# A nanobody against a bacterial nucleotidyltransferase-domain protein

The target is a nucleotidyltransferase domain-containing protein from bacteria.

Target sequence: MGSLDQATLSADERTVLERFVDTLHLRLGDELDAVWLFGSRARGERVTALSDVDVLVIAKDATWSGSTRIHEALHDVAHEVALSKVAWAFSVHVHDSSWIDQRRAIESFFVAEVDRDHIDLTPA

Starting nanobody (VHH), numbered sequentially along the chain: QVQLQESGGGLVQPGGSLRLSCAASGSTSRILAMGWYRQPPGKQREWVATINKQGFPFYADSVKGRFAISRDNAKNTVYLQMNDLKPEDTAVYYCNAGQRGDSSWGQGTQVTVSS

Modelled complex:
């Protein structure tokens, strides 16, 4: 698990990410189990034209409707600060904890990489 | 380079429906989001709807519940289904494709809602 200081985020990307996490905390409360930055940005890798800001949100409601509300939170925070174009490069993955536990139990490639690399952004 | 072609505009009575289409071509693998903006007569261009690369839709408050944005990835085409149209929806509608740090715009299609 890394530190946000090591992530390759622009100032604008960091602003959007931090506001997104705060808004998820506000809107979801106890329904939010975790927010993790992962992938190349969390590893501190050089930003390429195809490099996304990868975020995993573990939430109790990971249905399409629940996922839509989480994606709306990202859209809303970016829109409020005129950084919608920055948010377009975010890739937000939404799953509930049972899905994550199941994938961890079978050692899926996705969860193994996330568990290795992530930066924990989950509000206290 | 991404090129966008809108279609489907026209004249419709209040309460009616239209479906706009926007076909994207060129460097479409670089598109991060697609959406619709509109410019009412004498007013500034305003955001209407966006669909992100993961398929989640977002709407301006003024159209929520009446408009639906969708995307056919195989055709690189985004659609705007507009229902319960009101005179206030009269505008030139522009398709937008968002890329990292930039945007591509279509030429626009006129929608007129009038008795």
């Amino acid at each position: 698990m890394g530190s946000l200081d090591q992530a390759t985020l622009s100032a604008d990307e960091r602003t959007v990410l931090e506001r997104f996490v705060d808004t998820l905390h506000l809107r979801l409360g106890d329904e939010l189990d975790a927010v993790w930055l992962f992938g190349s940005r969390a590893r501190g890798e050089r930003v390429t034209a195809l490099s996304d800001v990868d975020v995993l949100v573990i939430a109790k409601d990971a249905t399409w409707s629940g996922s839509t509300r989480i994606h709306e939170a990202l859209h809303d925070v970016a829109h409020e600060v005129a950084l919608s174009k920055v948010a377009w490069a975010f890739s937000v993955h939404v799953h509930d904890s049972s899905w994550i536990d199941q994938r961890r139990a079978i050692e899926s490639f996705f969860v193994a990489e996330v568990d290795r690399d992530h930066i924990d952004l989950t509000p206290a | 380079q991404v090129q966008l072609q809108e279609s489907g505009g026209g004249l419709v009575q209040p309460g009616g429906s239209l479906r706009l289409s926007c076909a994207a071509s060129g460097s479409t693998s670089r598109i991060l989001a697609m959406g619709w903006y509109r410019q009412p007569p004498g007013k500034q261009r305003e955001w209407v709807a966006t669909i992100n690369k993961q398929g989640f839709p977002f709407y301006a408050d003024s159209v929520k519940g009446r408009f639906a944005i969708s995307r056919d990835n195989a055709k690189n085409t985004v659609y705007l289904q507009m229902n319960d149209l009101k005179p206030e929806d009269t505008a030139v509608y522009y398709c937008n494709a968002g890329q990292r740090g930039d945007s591509s715009w279509g030429q626009g299609t006129q929608v007129t809602v009038s008795s």

Structures and outcomes alike are computed, not measured: each change in binding reflects how a structure prediction model rates that variant's interface.

## The second loop and the base of the first

The first mutant puts tyrosine in place of Gln54 and histidine in place of Phe56, both in the binder's second hypervariable loop (CDR2). In the starting design, Gln54 packs against the target's His71 and Ser91 and hydrogen-bonds to the backbone of Val92. Phe56 lies against a helical patch of the target: Trp64, Ser67, Thr68 and His71. So here's the deal with the Tyr54/His56 variant: it is predicted to bind the target far worse than the starting design, which remains the best design so far. The model finds no placement it trusts for either new side chain. Histidine is smaller and more polar than phenylalanine, which probably suits the patch beside Trp64 poorly, but the two mutations can't be separated here.

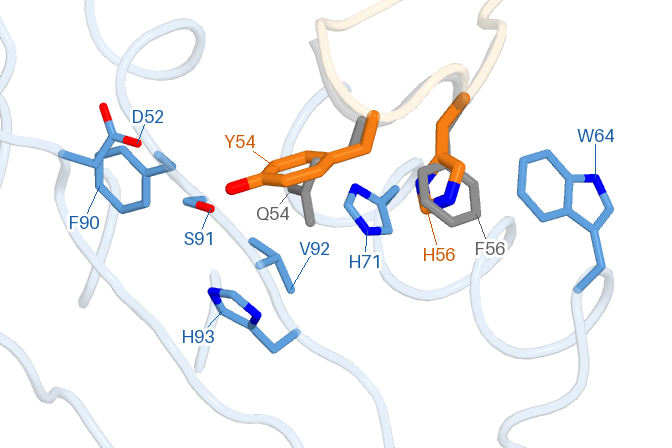
Close-up of tyrosine in place of Gln54 and histidine in place of Phe56, laid onto the earlier design's pose, near target residues Trp64, His71, Ser91 and Val92; the old side chains are gray, the new ones orange and the target's residues blue. Dashes in these pictures mark polar contacts in a single prediction; the text goes by what most predictions agree on, which may be fewer bonds.

The next mutant has serine in place of Lys53, in CDR2, and tyrosine in place of Asp102, in the third loop (CDR3). Lys53 forms a salt bridge with the target's Asp52, while Asp102 makes only slight contact with the target's Trp88. Serine in place of Lys53 together with tyrosine in place of Asp102 renders the binder far less potent at binding the target, by prediction, so the starting design is kept. Neither new residue makes a lasting contact. The binder's Arg30 gains packing on the target's Leu50, but Gln54 loses Ser91. Serine has no charge to offer Asp52, a likely part of the loss, though the Asp102 mutation may contribute too.

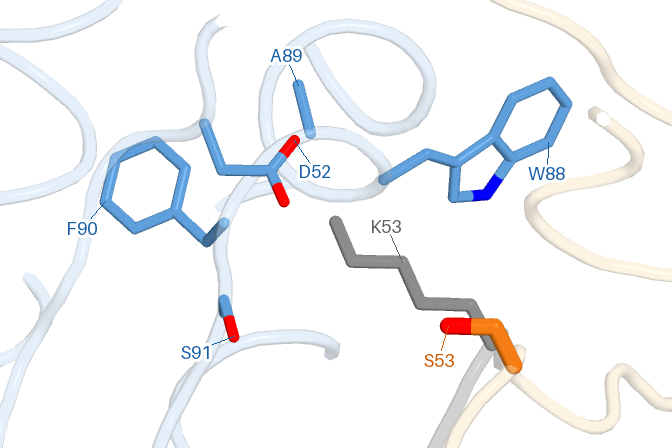
Close-up of serine in place of Lys53, with target residues Asp52, Trp88, Ala89, Phe90 and Ser91.

Now a single mutation: leucine in place of Ala33, in the first loop (CDR1). The alanine packs its small side chain on the target's Trp88. Leucine in place of Ala33 in the binder is expected to lower affinity for the target by a wide margin, and the alanine stays. The model can't place the mutant with any confidence. Leucine is considerably bulkier, so the likeliest reading is that there is too little room for it against Trp88.

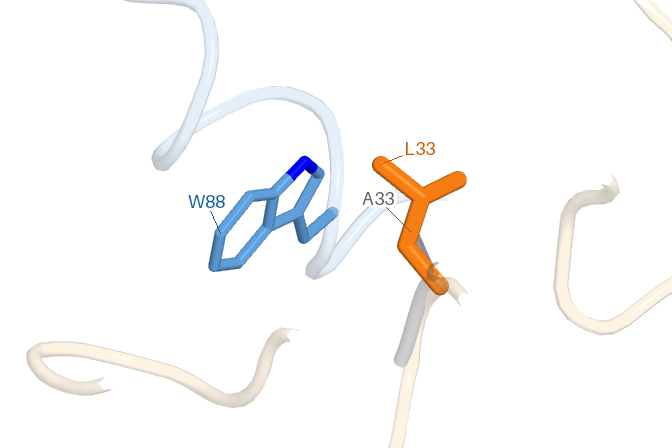
Close-up of leucine in place of Ala33, facing the target's Trp88.

Another mutant returns to CDR2 with proline in place of Phe56, paired with threonine in place of Gln99 in CDR3. Phe56 still covers the target's Trp64, Ser67, Thr68 and His71; Gln99 only grazes Trp88. Mutant Pro56/Thr99; the modelled target binding diminishes sharply, and the starting design remains the best design so far. Neither position has a reliable predicted placement. Proline lacks an aromatic ring to lay on the patch around Trp64, which may explain much of the drop, but Thr99 is not tested apart from it.

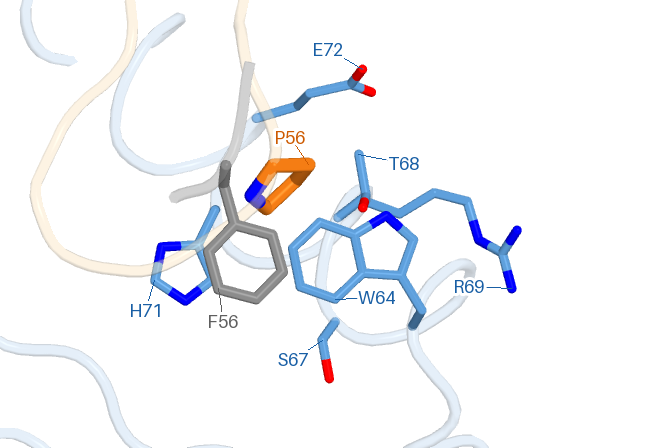
Close-up of proline in place of Phe56, laid onto the earlier design's pose, near target residues Trp64, Ser67, Thr68 and His71.

Position 33 can also be made smaller, with glycine in place of Ala33. What is at stake is the same packing of the alanine on the target's Trp88. After this mutation, the binder is predicted to hold on to the target more loosely than the best design so far does; the loss is plain, but not among the large ones. Alanine is retained. Glycine makes no steady contact with the target, presumably because it has no side chain to rest on Trp88.

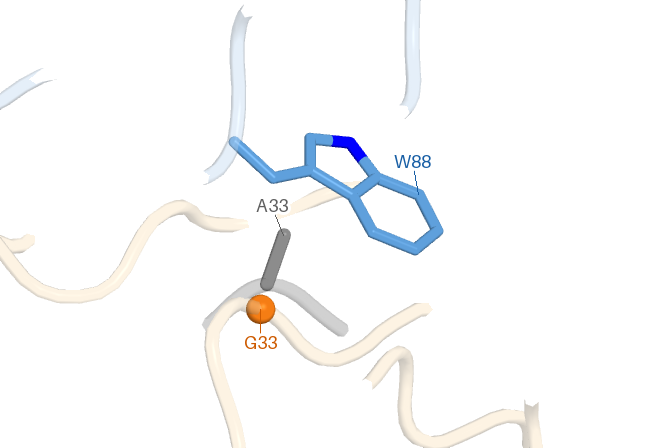
Close-up of glycine in place of Ala33, facing the target's Trp88.

## The aromatic pair and the third loop

The following mutant replaces two CDR2 aromatics at once: tyrosine in place of Phe56 and tyrosine in place of Phe58. Phe56 sits on the target's Trp64, Ser67, Thr68 and His71, and Phe58 packs on His71, Glu72 and His75. In the Tyr56/Tyr58 variant, predicted recognition of the target is better, and this double mutant becomes the best design so far. Tyr56 keeps all four of the phenylalanine's contacts. Tyr58 still packs on His75 and now hydrogen-bonds to the target's His75 and Trp88. Tyrosine retains the ring and adds a hydroxyl, so the new polar contacts at 58 are a plausible source of the gain, though the pair was changed together.

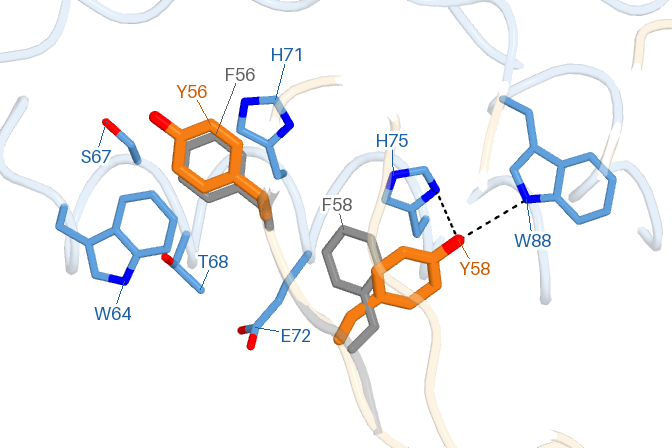
Close-up of tyrosine in place of Phe56 and of Phe58, with target residues Trp64, Ser67, Thr68, His71, Glu72, His75 and Trp88.

In CDR3, aspartate takes the place of Ser103, a residue that only brushes the target's Lys85 and Trp88. So here's the deal with the Asp103 variant: it is predicted to bind the target better, and it is carried forward as the best design so far. Asp103 forms a salt bridge with the target's Lys85, and the backbones of the binder's Gln99 and Gly101 now hydrogen-bond to that same lysine. A negative charge facing a positive one is the natural explanation.

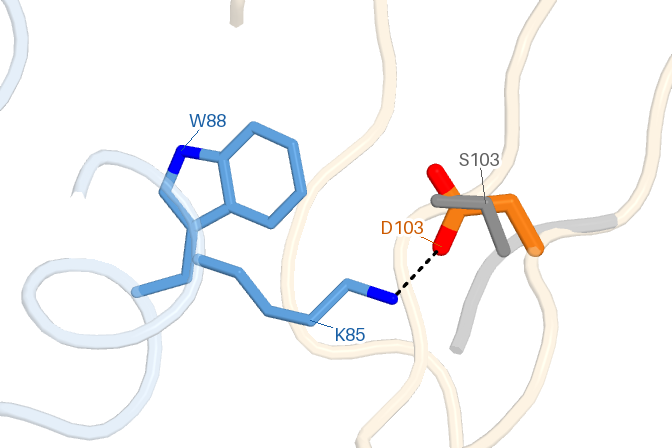
Close-up of aspartate in place of Ser103, with target residues Lys85 and Trp88.

Leucine in place of Tyr56 asks what kind of side chain the helical patch accepts. The tyrosine covers the target's Trp64, Ser67, Thr68 and His71. Leucine in place of Tyr56 renders the binder far less potent at binding the target in the model's estimate, so Tyr56 stays. No dependable pose emerges. Leucine is greasy but not aromatic, which suggests that this patch wants a flat ring and not merely a hydrophobic side chain.

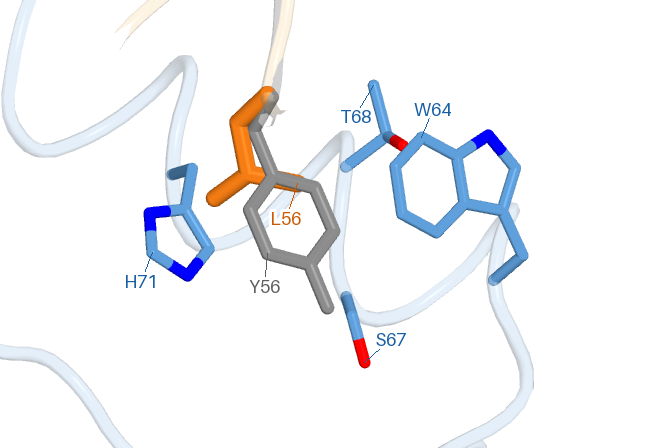
Close-up of leucine in place of Tyr56, laid onto the earlier design's pose, near target residues Trp64, Ser67, Thr68 and His71.

A double mutant combines glutamine in place of Tyr56 with tyrosine in place of Gly101 in CDR3. Tyr56 has its usual contacts on the helical patch, and Gly101 contributes its backbone hydrogen bond to the target's Lys85. The pair of mutations in the binder is expected to lower affinity for the target greatly, and neither is kept. The whole binder shifts to a different pose: Tyr101 packs on the target's Phe38, His93 and Phe110, its backbone hydrogen-bonds to His95, and Gln56 finds no steady partner. Swapping an aromatic ring for a polar chain at 56 probably weakens the original footing, but the contacts don't show which mutation moves the binder.

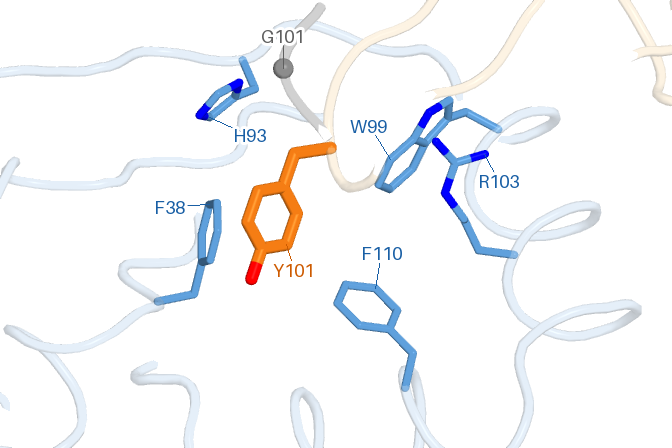
Close-up of tyrosine in place of Gly101, with the old binder laid onto the new pose, near target residues Phe38, His93, Trp99, Arg103 and Phe110.

## Asparagine 52, glycine 98 and their neighbours

Tyrosine in place of Asn52 changes a CDR2 residue that hydrogen-bonds to the target's His71. Mutant Tyr52; the computed target binding diminishes severely, and Asn52 remains. The new side chain has no trustworthy position. Tyrosine is much larger than asparagine, so crowding is a reasonable guess, along with loss of the hydrogen bond to His71.

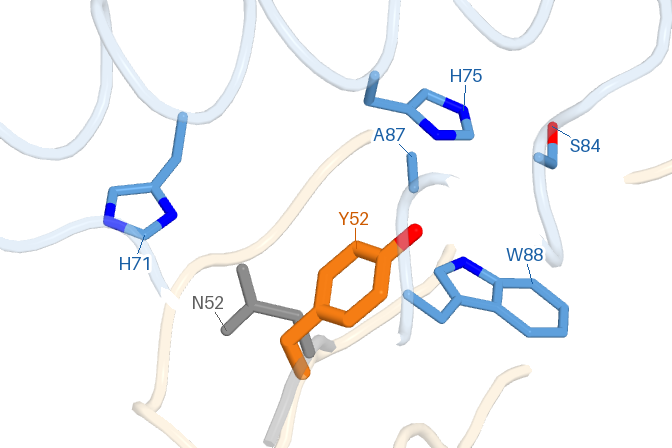
Close-up of tyrosine in place of Asn52, laid onto the earlier design's pose, near target residues His71, His75, Ser84, Ala87 and Trp88.

Tyrosine in place of Gly98, at the start of CDR3, fills a spot where the glycine has only marginal contact with the target's Trp88. After this mutation, the binder is predicted to hold on to the target more tightly than the previous best does, and Tyr98 is carried forward. It packs on the target's Lys85 and Trp88. Nearby, Tyr58 trades its hydrogen bond with Trp88 for one with Asp76, and the backbone hydrogen bonds from Gln99 and Gly101 to Lys85 disappear. The added aromatic surface against Trp88 likely outweighs those losses.

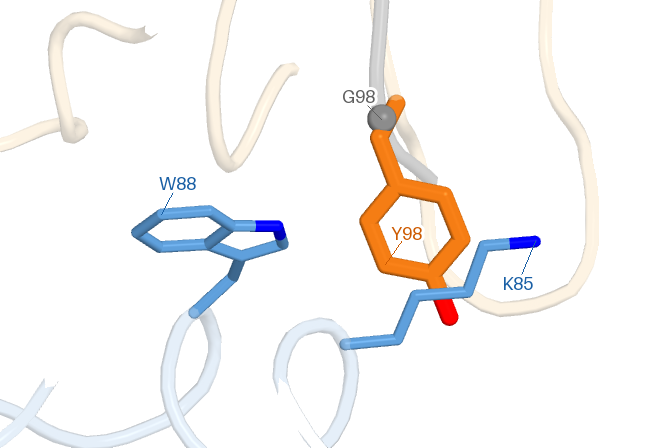
Close-up of tyrosine in place of Gly98, with target residues Lys85 and Trp88.

A further double mutant has leucine in place of Tyr58 and asparagine in place of Arg100. Tyr58 packs on the target's His75 and Asp76 and hydrogen-bonds to Asp76. Arg100, in CDR3, packs on the target's Ala49, hydrogen-bonds to the backbone of Ala49 and Ser51, and forms a salt bridge with Asp52. In the Leu58/Asn100 variant, recognition of the target is much poorer by prediction, and both original residues stay. The model commits to no clear placement for the new ones. Leucine can't hydrogen-bond to Asp76 through its side chain, and asparagine can't supply arginine's charge; either loss could matter, and their shares are unknown.

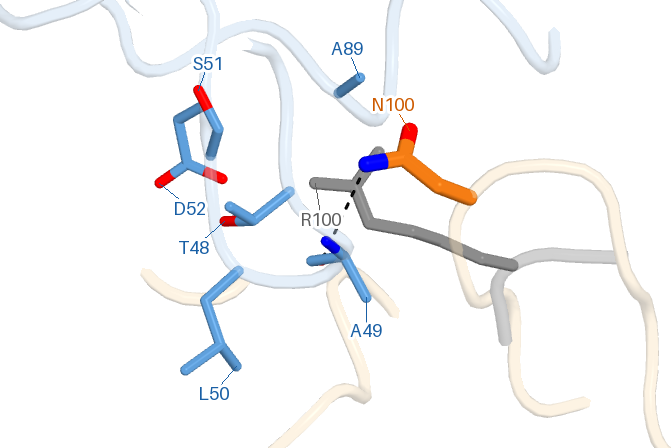
Close-up of asparagine in place of Arg100, with target residues Thr48, Ala49, Leu50, Ser51, Asp52 and Ala89.

Two more CDR2 positions change together: arginine in place of Thr50 and valine in place of Gln54. Thr50 packs on the target's Trp88. Gln54 packs on His71, Ser91 and Val92 and hydrogen-bonds to the backbone of Val92. So here's the deal with the Arg50/Val54 variant: it is predicted to bind the target far worse, and the best design so far is unchanged. Both new side chains lack a believable pose. Valine's side chain can't replace glutamine's hydrogen bond, and arginine brings both bulk and charge to Trp88, so either mutation could plausibly be at fault.

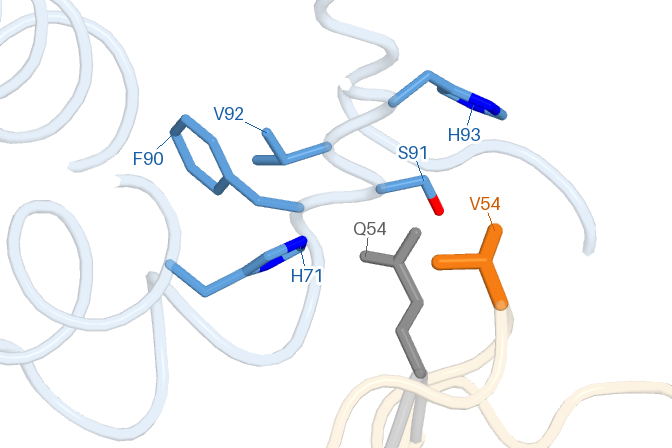
Close-up of valine in place of Gln54, with target residues His71, Phe90, Ser91, Val92 and His93.

## Tyrosines 58, 56 and 98, and alanine 33

Glutamate in place of Tyr58 swaps a ring for a negative charge where the tyrosine packs on the target's His75 and Asp76 and hydrogen-bonds to Asp76. Glutamate in place of Tyr58 renders the binder far less potent at binding the target, the model predicts, and the tyrosine is retained. No settled arrangement is found. Placing an acid close to the target's Asp76, with Glu72 also nearby, invites repulsion, a likely cause.

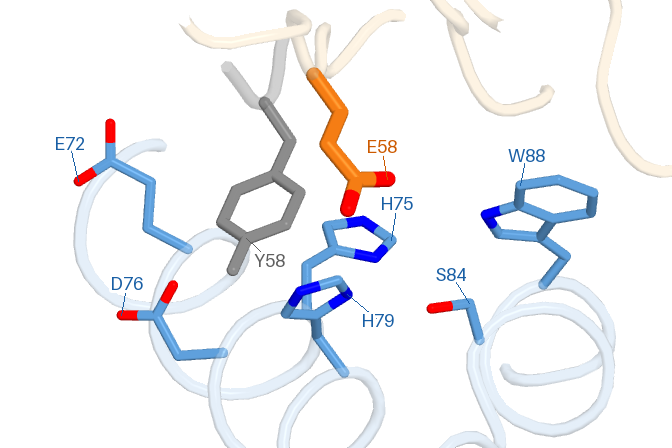
Close-up of glutamate in place of Tyr58, with target residues Glu72, His75, Asp76, His79, Ser84 and Trp88.

Histidine in place of Tyr56 is tried on its own, against the familiar patch of target residues Trp64, Ser67, Thr68 and His71. This mutation in the binder is expected to lower affinity for the target drastically, so Tyr56 stays. The predicted pose is again unreliable. Histidine is aromatic, but its ring is smaller and more polar, so the patch seems to need a larger ring, not just any aromatic one.

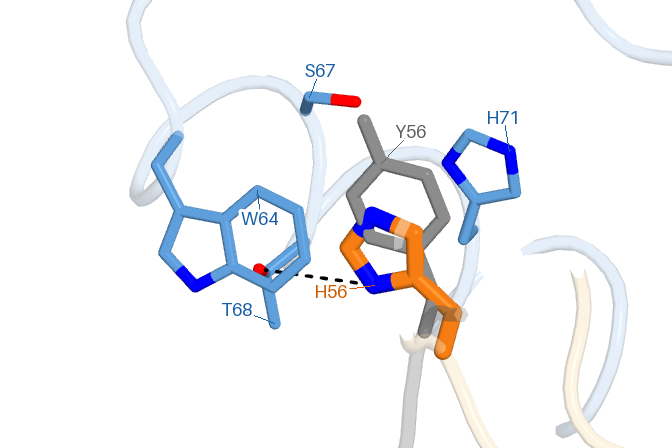
Close-up of histidine in place of Tyr56, with target residues Trp64, Ser67, Thr68 and His71.

Methionine in place of Ala33 tests a longer, flexible side chain on the target's Trp88. Mutant Met33; the predicted target binding diminishes heavily, and alanine remains. Methionine does pack on Trp88, yet Asn52 loses its hydrogen bonds to the target's His71 and His75, and Lys53 loses its salt bridge with Asp52. The extra bulk probably displaces the neighbouring loop.

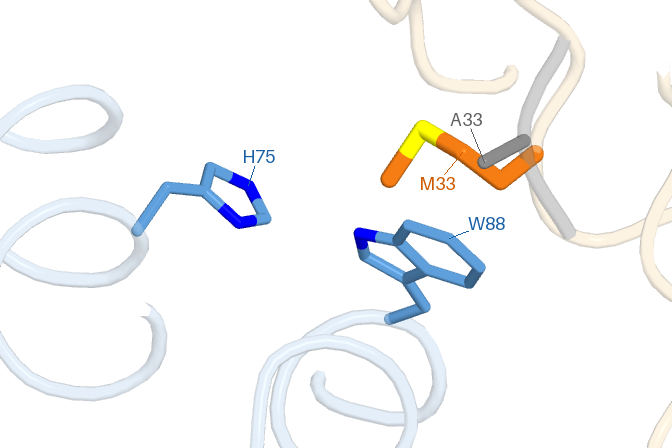
Close-up of methionine in place of Ala33, with target residues His75 and Trp88.

Phenylalanine in place of Tyr58 removes just the hydroxyl from a residue that packs on the target's His75 and Asp76 and hydrogen-bonds to Asp76. After this mutation, the binder is predicted to hold on to the target far more loosely than the best design so far does, and Tyr58 is kept. Phe58 touches more residues, namely His71, Glu72, His75 and Trp88, but the hydrogen bond to Asp76 is gone. The binder's Trp47 also loses its packing on His79, and Asn52 its hydrogen bond to His75. The hydroxyl therefore appears to be worth more than the added ring contacts.

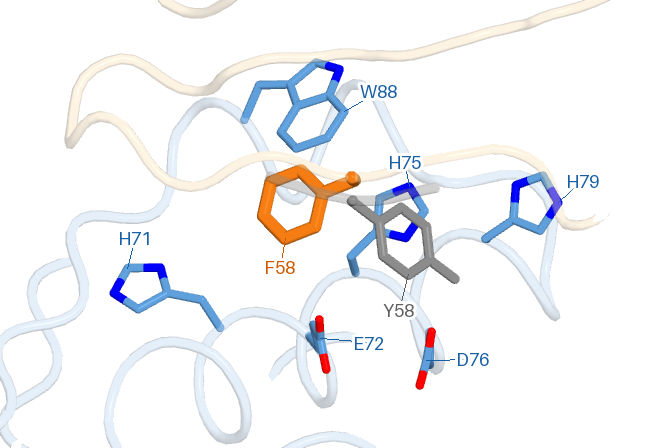
Close-up of phenylalanine in place of Tyr58, with target residues His71, Glu72, His75, Asp76, His79 and Trp88.

Proline in place of Tyr98 replaces the ring that packs on the target's Lys85 and Trp88. In the Pro98 variant, predicted recognition of the target is essentially intact, and with no gain to carry forward, Tyr98 stays. Proline still packs on Trp88 but gives up Lys85. The backbones of Gln99 and Gly101 hydrogen-bond to Lys85 again, and Arg100 adds packing on Leu50, while Trp47 loses His79. These exchanges probably offset one another.

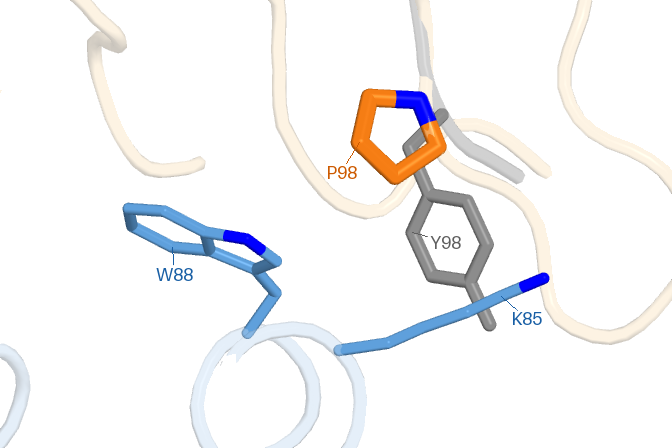
Close-up of proline in place of Tyr98, with target residues Lys85 and Trp88.

The overall best is therefore the design with Tyr56, Tyr58, Tyr98 and Asp103, predicted to bind far better than the starting nanobody.

Final design: QVQLQESGGGLVQPGGSLRLSCAASGSTSRILAMGWYRQPPGKQREWVATINKQGYPYYADSVKGRFAISRDNAKNTVYLQMNDLKPEDTAVYYCNAYQRGDDSWGQGTQVTVSS

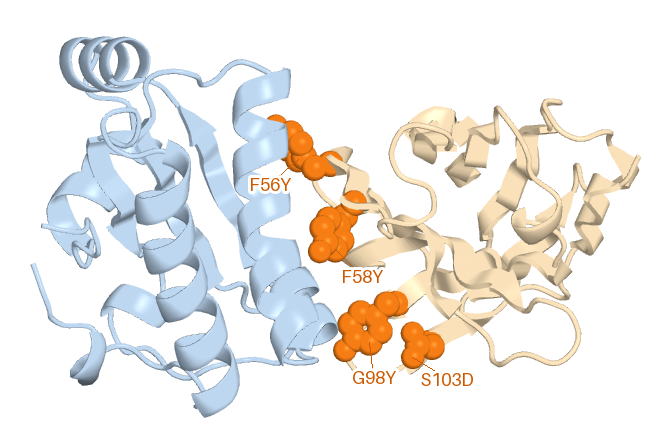
The whole final complex, with the target pale blue, the binder pale orange, and the side chains that differ from the start shown as orange spheres.

## What this target wants from a binder

The predictions favor a large aromatic ring at binder position 56, set on the target's Trp64, Ser67, Thr68 and His71. Leucine and histidine each fail there alone; proline and glutamine fail in company with other mutations. Position 58 favors tyrosine, whose hydroxyl reaches the target's Asp76. Phenylalanine and glutamate both cost a great deal.

Around the target's Trp88, size matters. Position 33 favors alanine: glycine is too little, leucine and methionine too much. Position 98 favors more than glycine, with tyrosine and proline about equal. Asn52 is best left alone, at least as far as tyrosine is concerned.

Charge should complement the target. Aspartate at 103 suits Lys85, and Lys53 and Arg100 both pair with Asp52. Replacing either of those basic residues coincides with a large loss, but always alongside another mutation, so their individual worth is unproven. The same caution covers Thr50 and Gln54. What the predictions advise against is bulk at position 33, a non-aromatic side chain at 56, and an acid at 58. Whether any of these designs truly binds remains unknown.